Design review of a minibinder against a Lactobacillales flavodoxin

A loop tyrosine surrounded by acidic residues was the landmark of this site on flavodoxin, a small electron-transfer protein, here from Lactobacillales. All structures and outcomes were computed rather than measured, with binding judged from predicted complexes.

Target sequence: MPKALVTFASLTGNDEEIANIMTKSLVNLGIDARMVECQSVYATDFLEEDICVVVTYTYGAAADLPDEIVDLYEELSDVDLTGKIFATLGSGEYDYEEFCKSVDDFTEQFKQTGAIQAGEAVKIELYPEDEDIPLIEQLAQQCVDSYQQHQ

Starting binder, 73 residues: SMMEELAATLRYDYERVGGMTMAEIRALMKEVLRGAMTVARYFADEPGAEEVLELFRELNKALMAQLRELKAQ

Predicted structure:
């Protein structure tokens, strides 16, 4: 049974809900998925997983990474995740020029590890509405398909 | 203190979520996110900050739940 770690940064619960939907979608597809706050995760934890997922919000107009996820972001530069599957999701605000930049930052960081991107990052304004749920479910399916393709 | 005043404001808003329109809910969710980010980044060490951050989170979850309820109507 493939294993997945879904880690998230969430201050007000928006990205926690995105991570919850993603985790449930992976479980429904037969994955042994667990959901863990980013403060409790080291990048080396991904070495024990088949599927690596980060859900992060983007901080303000400067498009900063949330303070609580910076260490994980930096640690990814030092791990080899060759053969692993990754996916990125998160929330932002259309009011700012760089919508969900933290999600793109993590996408590029994961690519440098050697992990394989499962599908396009899912970027959500504020919190997941009904229209966003199919996109999250599609990304979860893409994680499973990519895992099966690369066995 | 600033944290005590903020907590009182957040509790006041929490009690009124059920009477808000969808537009009011969406606007307040933005303000809640920005306020929580400000406290977490610049005032995390202030007495009462942990409680205030939890109140931001609780209010946001109530707003999200009410928005979904209104959309189901």
């Amino acid at each position: 049974m493939p294993k997945a770690l879904v880690t998230f940064a969430s201050l007000t619960g928006n990205d926690e809900e995105i991570a919850n939907i993603m985790t449930k979608s992976l479980v429904n597809l037969g994955i042994d998925a667990r959901m863990v706050e980013c403060q409790s995760v080291y990048a080396t934890d991904f070495l024990e997983e088949d599927i690596c997922v980060v859900v992060t919000y983007t901080y303000g107009a400067a498009a900063d990474l949330p303070d609580e996820i910076v260490d994980l972001y930096e640690e990814l530069s030092d791990v080899d995740l060759t053969g692993k599957i990754f996916a990125t999701l998160g929330s932002g605000e259309y009011d700012y020029e760089e919508f969900c930049k933290s999600v793109d930052d993590f996408t590029e960081q994961f690519k440098q590890t050697g992990a394989i991107q499962a599908g396009e990052a899912v970027k959500i304004e504020l919190y997941p509405e009904d229209e966003d749920i199919p996109l999250i479910e599609q990304l979860a399916q893409q994680c499973v398909d990519s895992y099966q393709q690369h066995q | 203190s600033m944290m005590e005043e903020l907590a009182a404001t957040l509790r006041y808003d929490y009690e009124r979520v059920g009477g808000m329109t969808m537009a009011e809910i969406r606007a307040l969710m933005k303000e809640v996110l920005r306020g929580a980010m400000t406290v977490a980044r610049y005032f995390a060490d202030e007495p009462g900050a942990e409680e205030v951050l939890e109140l931001f989170r609780e209010l946001n979850k109530a707003l999200m739940a009410q928005l979904r309820e209104l959309k189901a109507q």

In the starting model, binder helices 2 and 3 met that tyrosine, Tyr127, and extended across the target loops carrying Leu11, Thr12, Tyr59 and Glu93. Every mutation below was in the binder. Each candidate was compared with the parent sequence, meaning the best design up to that point, and its mutations were carried forward only where stated.

The Met37Gln+Arg41Gln candidate was expected to bind about as well as the parent sequence. On helix 2, Gln37 still lay against target Leu11 and Tyr59, but lost methionine's contact with target Tyr57 and a backbone hydrogen bond to Tyr59. Gln41 stayed on Tyr59 without the salt bridge to target Asp64. Those losses appeared tolerable, and the start remained the parent.

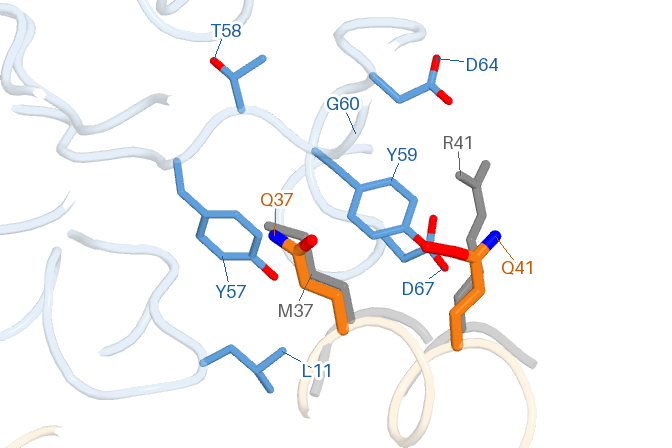
Met37Gln+Arg41Gln, with old side chains in gray, new ones in orange, and target residues including Leu11, Tyr59 and Asp64 in blue. Only one of the repeated predictions is pictured each time, with dashes for its possible hydrogen bonds; the text goes by what most predictions agree on, which may be fewer bonds.

Arg57Tyr+Glu58Arg was judged likely to bind far more avidly than the parent. On helix 3, Arg57 had touched target Thr12 and paired with Glu16. The tyrosine covered target Thr12, Gly13 and Glu16 and hydrogen-bonded to the glutamate, while binder Val32 gained contact with Thr12. A flat ring plausibly suits the backbone left exposed by a glycine. Arg58, like Glu58, made no lasting target contact, although its contribution was not tested separately. Both mutations were carried forward.

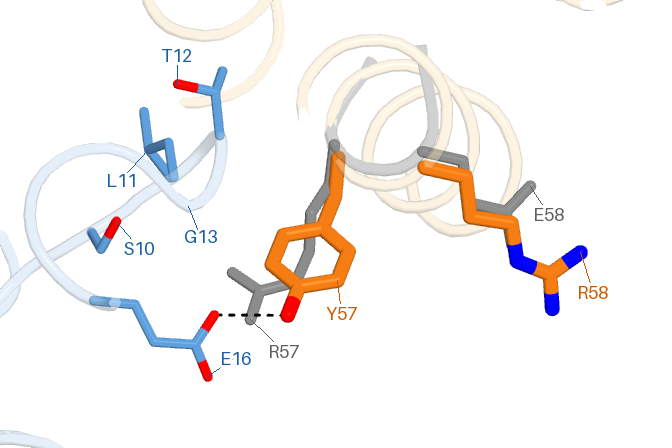
Arg57Tyr+Glu58Arg with target Thr12, Gly13 and Glu16.

For Ala36Met+Lys71Gln, the model indicated greatly impaired binding. Met36 reached beyond target Leu11 to Thr12, and binder Val32 and Met37 lost their respective contacts with target Thr12 and Tyr57. Gln71 replaced salt bridges to target Glu129 and Glu131 with a hydrogen bond to Glu129. Crowding, lost charge or both could have been responsible.

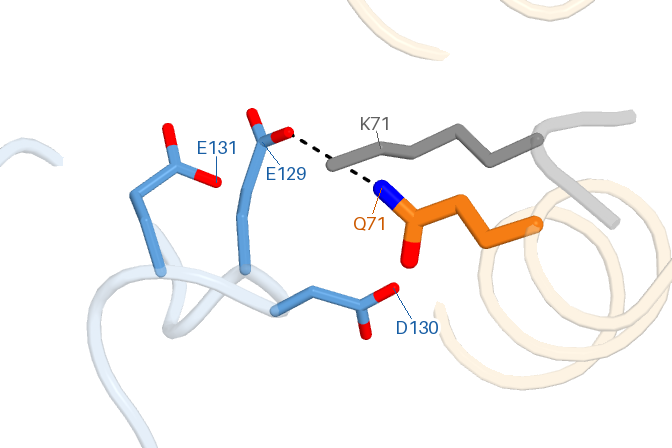
Lys71Gln with target Glu129, Asp130 and Glu131.

The predicted interface after Arg41Asn+Lys61His was much less stable. Arg41 and Lys61 had formed salt bridges with target Asp64 and Glu16, whereas their shorter, largely neutral replacements only grazed the surface. Binder Arg26 also lost its hydrogen bond to target Tyr127. Reach and positive charge probably both help on so acidic a face.

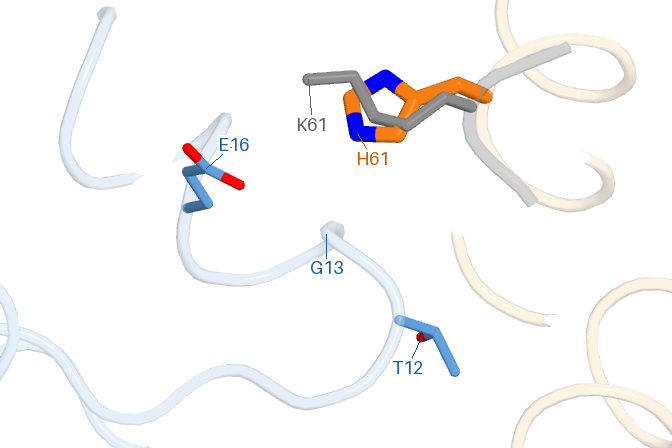
Lys61His with target Thr12, Gly13 and Glu16.

Met37Gln+Arg68Glu was predicted to bind about as tightly as the parent sequence, which stayed in place. Gln37 preserved methionine's packing against target Leu11, Tyr57 and Tyr59. Glu68 gave up a salt bridge to target Glu17 and sat near the like-charged Asp130, suggesting that this bridge was dispensable.

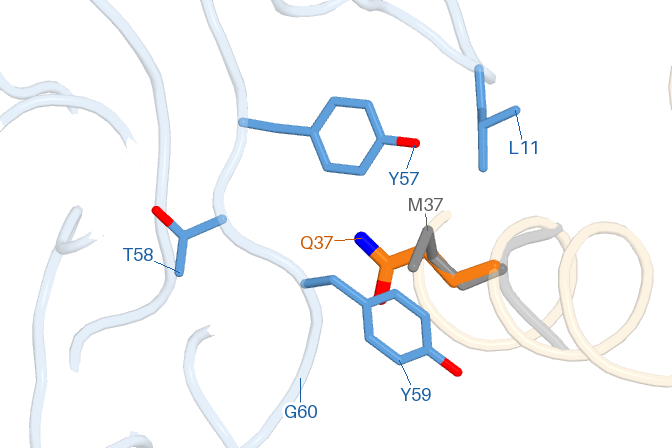
Met37Gln with target Leu11, Tyr57 and Tyr59.

Arg41Tyr+Asn60Val was modelled as binding far less avidly. Tyr41 lost the bridge to target Asp64 and merely brushed nearby residues. Asn60 had hydrogen-bonded to target Asn14 and the backbone of Thr12, and valine, with no polar side-chain atoms, kept only the packing on Thr12. Either loss of polar pairing could have mattered.

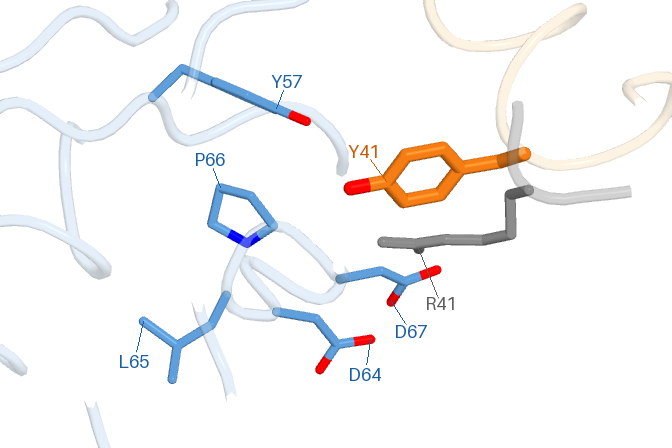
Arg41Tyr with target Tyr57, Asp64, Leu65, Pro66 and Asp67.

The calculation for Arg34Ile+Asn60Gln pointed to severely impaired binding. Ile34 offered nothing in place of arginine's salt bridges to target Glu93 and Asp95. Gln60, one methylene longer than asparagine, still bonded to target Asn14 but missed the Thr12 backbone. Binder Arg41 also lost its salt bridge, so the disturbance extended beyond the mutated positions.

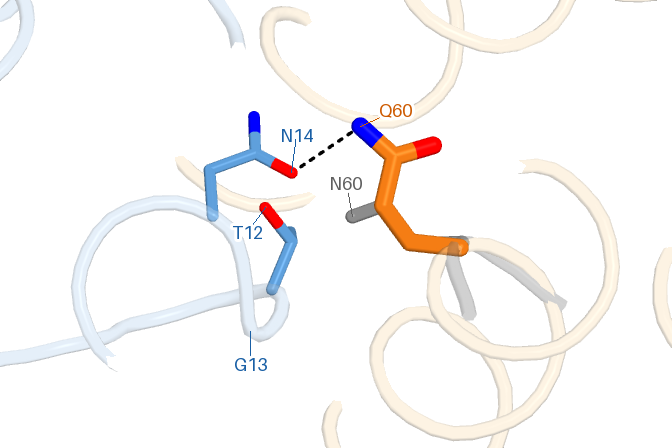
Asn60Gln with target Thr12, Gly13 and Asn14.

After Asn60Tyr+Lys71Glu, the modelled interface looked far less stable. Tyr60 kept a hydrogen bond to target Asn14 but not the one to the Thr12 backbone. Glu71 put a negative charge beside target Glu129, where lysine had paired with both Glu129 and Glu131, plausibly turning attraction into repulsion.

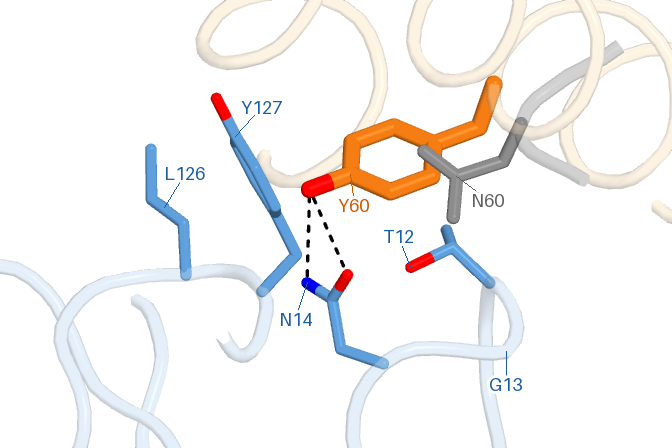
Asn60Tyr with target Thr12, Asn14 and Tyr127.

Arg26Lys+Asn60Phe was expected to bind much less tightly than the parent. Arg26 had hydrogen-bonded to target Tyr127 and paired with Glu129, but lysine scarcely reached either, despite having the same charge. Phe60 rested against target Thr12, Asn14 and Tyr127 without asparagine's hydrogen bonds. The added nonpolar contact apparently could not offset the combined losses.

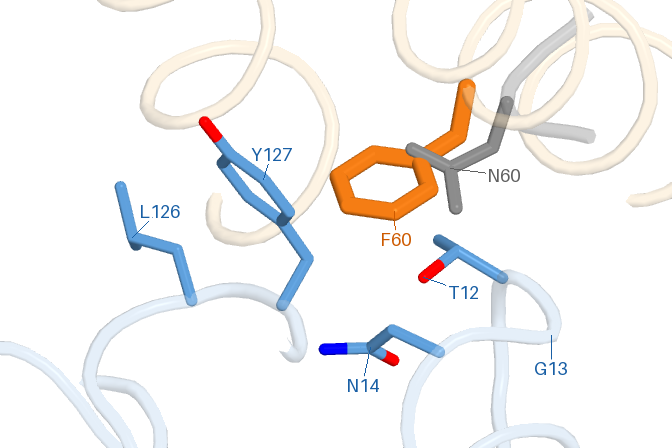
Asn60Phe with target Thr12, Asn14 and Tyr127.

Arg26Lys+Tyr57Phe was predicted to bind far less avidly. Lys26 again fell short of arginine's partners. Phe57 stayed over target Thr12 and Gly13 but, lacking the hydroxyl, let go of Glu16, and binder Lys61 lost its bridge to that same residue. The hydroxyl may help hold Glu16 in place, though its effect could not be separated from that of Lys26.

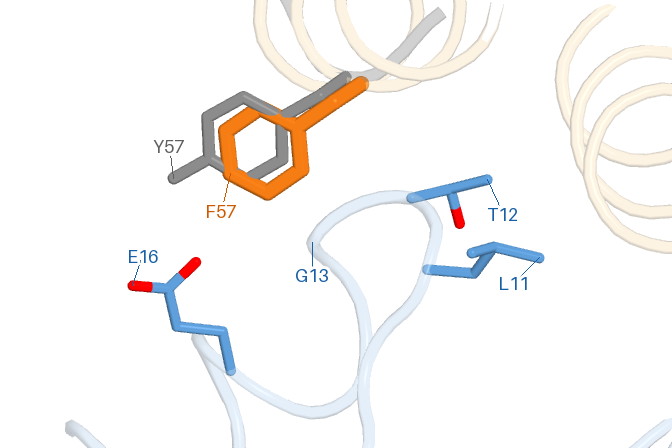
Tyr57Phe with target Thr12, Gly13 and Glu16.

Model output for Tyr57Ser+Asn60Gln showed sharply impaired binding. Serine was too small to replace the ring across target Thr12, Gly13 and Glu16, and made only glancing contact with the loop. Gln60 again lacked the bond to the target's Thr12 backbone. Both mutations thus seemed to loosen helix 3 from the same stretch of the target.

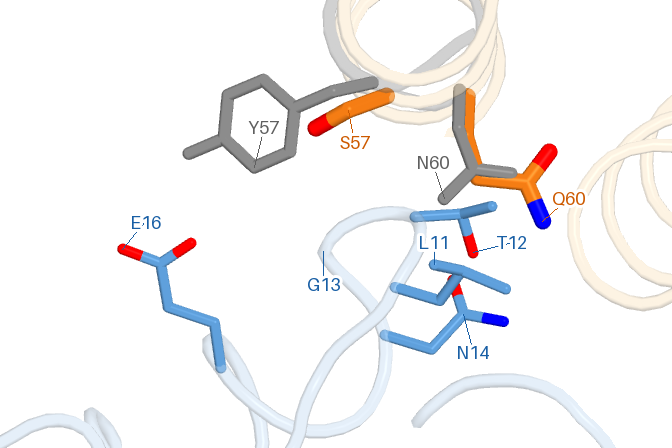
Tyr57Ser+Asn60Gln with target Thr12, Gly13, Asn14 and Glu16.

With Arg26Gly+Lys61Asn, the computed interface was much less stable. Glycine removed the interactions with target Tyr127 and Glu129, and may also have weakened helix 2. Asn61 skimmed target Thr12 and Gly13 instead of pairing with Glu16. Further along helix 2, binder Met37 and Ala40 lost packing as well.

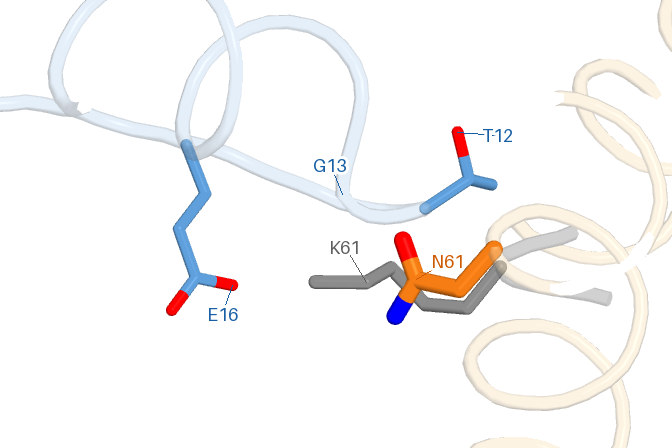
Lys61Asn with target Thr12, Gly13 and Glu16.

Arg26Tyr+Leu67Phe was expected to bind less tightly than the parent sequence. Tyr26 traded target Tyr127 and Glu129 for packing on Glu125 and Leu126, with a hydrogen bond to Glu125. Phe67 did not reproduce leucine's contact with Tyr127. Both positions therefore released the target tyrosine, and the new contacts apparently did not compensate.

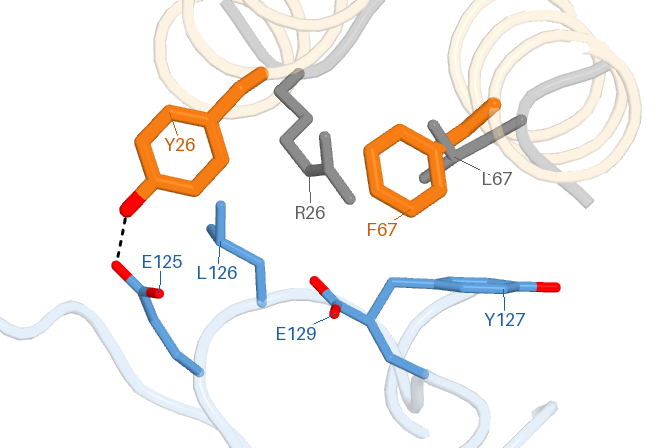
Arg26Tyr+Leu67Phe with target Glu125, Leu126, Tyr127 and Glu129.

Arg41Lys+Asn60Ser was likely, by the model, to bind less avidly. Lys41 moved the salt bridge from target Asp64 to Asp67 and leaned on Tyr59. Ser60 retained the hydrogen bond to the target's Thr12 backbone but lost the one to Asn14, presumably because serine was too short to span both.

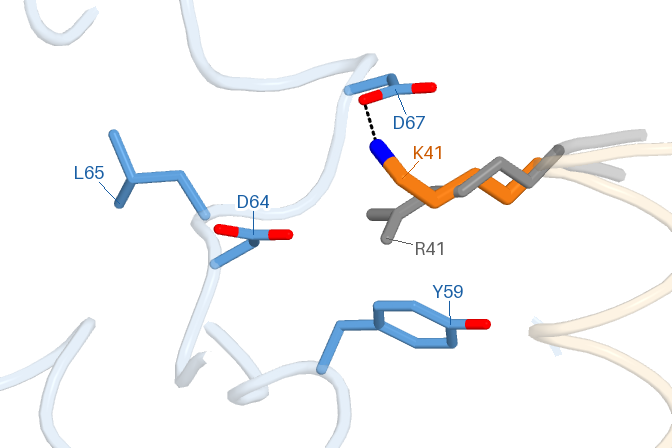
Arg41Lys with target Tyr59, Asp64 and Asp67.

For Arg34Asn+Arg41Lys, the model indicated essentially unaltered binding, and the parent was retained. Lys41 again paired with target Asp67, while Asn34 gave up the bridges to target Glu93 and Asp95. The contacts did not explain why that loss cost so little. This tolerance suggested that position 60 was the larger problem in Arg34Ile+Asn60Gln and Arg41Lys+Asn60Ser.

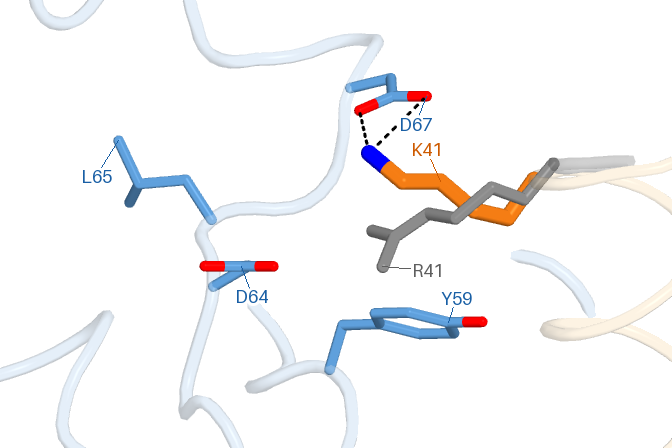
Arg41Lys with target Tyr59, Asp64, Leu65 and Asp67.

The predicted interface after Gly19Gln+Leu33Glu was more stable. Leu33 had only lightly touched target Thr12, Glu93 and Leu126, whereas glutamate hydrogen-bonded to Thr12 and Asn14 and packed against Leu126. These local hydrogen-bond donors may explain how a carboxylate fitted an otherwise acidic site. Position 19 made no sustained target contact before or after, but replacing glycine could have steadied helix 1. Both mutations entered the parent sequence.

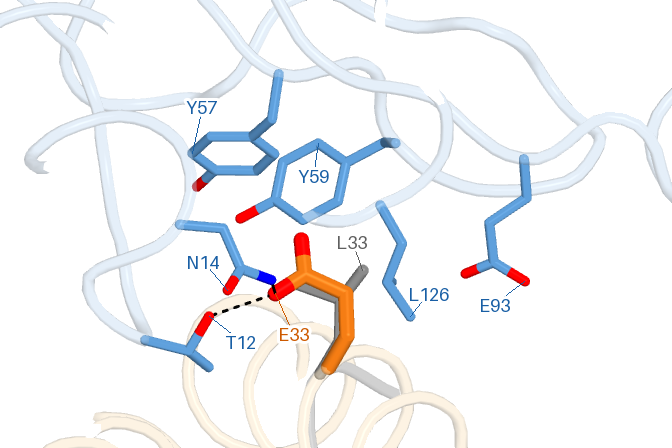
Leu33Glu with target Thr12, Asn14, Glu93 and Leu126.

Met37Gln+Arg68Glu, made on this parent, was expected to bind more tightly and was carried forward. Gln37 kept the packing on target Leu11, Tyr57 and Tyr59 and added hydrogen bonds to the backbone of target Thr58 and Gly60. Glu68 exchanged the bridge to target Glu17 for a hydrogen bond to Tyr127, although it lay near Asp130. The same pair had been neutral earlier, without these bonds, so Gln19 and Glu33 may have changed how the binder was seated.

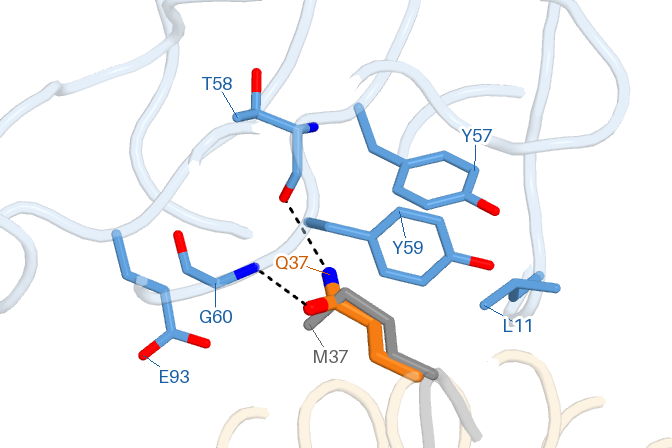
Met37Gln with target Leu11, Tyr57, Thr58, Tyr59 and Gly60.

Lys30Arg+Ala36Val was predicted to bind less avidly than its parent. Arg30 left target Asp95 for salt bridges to Glu93 and Glu125 and contact with Leu126. Val36 touched target Thr12 as well as Leu11, but binder Val32 came off Thr12, and binder Gln37 and Ala40 came off Leu11. As with methionine, extra bulk at position 36 may have propped its neighbours away from the loop.

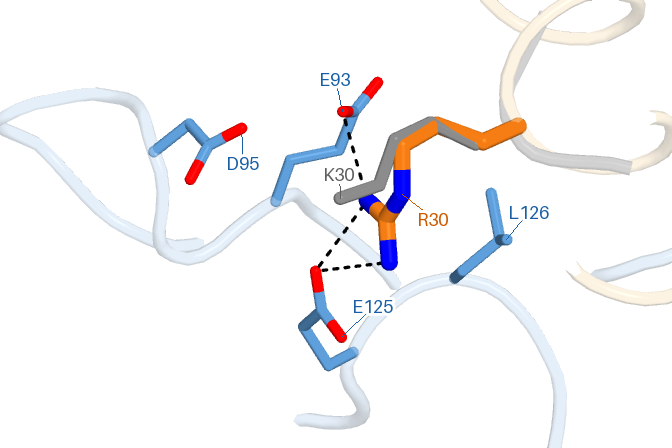
Lys30Arg with target Glu93, Asp95, Glu125 and Leu126.

The best design overall was Gly19Gln+Leu33Glu+Met37Gln+Arg57Tyr+Glu58Arg+Arg68Glu. It was predicted to bind far better than the start, and its interface was modelled with confidence.

Final sequence: SMMEELAATLRYDYERVGQMTMAEIRALMKEVERGAQTVARYFADEPGAEEVLELFYRLNKALMAQLEELKAQ

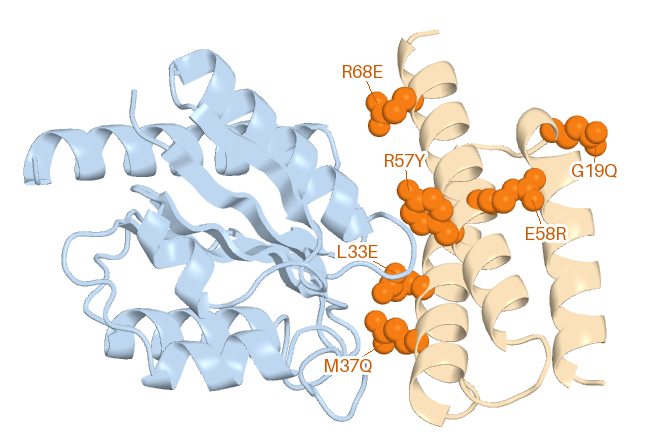
The final complex, with the target in pale blue, the binder in pale orange and side chains that differ from the start as orange spheres.

The predictions favored, above all, a close polar fit to the target segment from Leu11 to Glu16. At binder position 57, that meant a tyrosine lying over the loop and bonding to target Glu16. At position 60 it meant asparagine, the only residue tried that bonded to both target Asn14 and the Thr12 backbone. Glutamate at 33 supplied a further bond to Thr12, and in that setting glutamine at 37 reached the backbone of target Thr58 and Gly60. Small nonpolar binder residues, Val32, Ala36 and Ala40, completed the fit against target Leu11 and Thr12.

Around that centre, the favored designs kept binder Met29, Met64 and Leu67 against target Tyr127. They also kept long basic side chains opposite target acids, with Arg26 and Lys71 at Glu129, Lys61 at Glu16, and arginine or lysine at position 41 near Asp64 or Asp67. Positive charge seemed less necessary at binder positions 34 and 68. Because mutations came in pairs, these individual preferences remained inferences. On that basis, the predictions argued against replacing binder Asn60 or Arg26, removing the ring or hydroxyl of binder Tyr57, enlarging position 36 or 67, and giving up the positive charge at 61 or 71.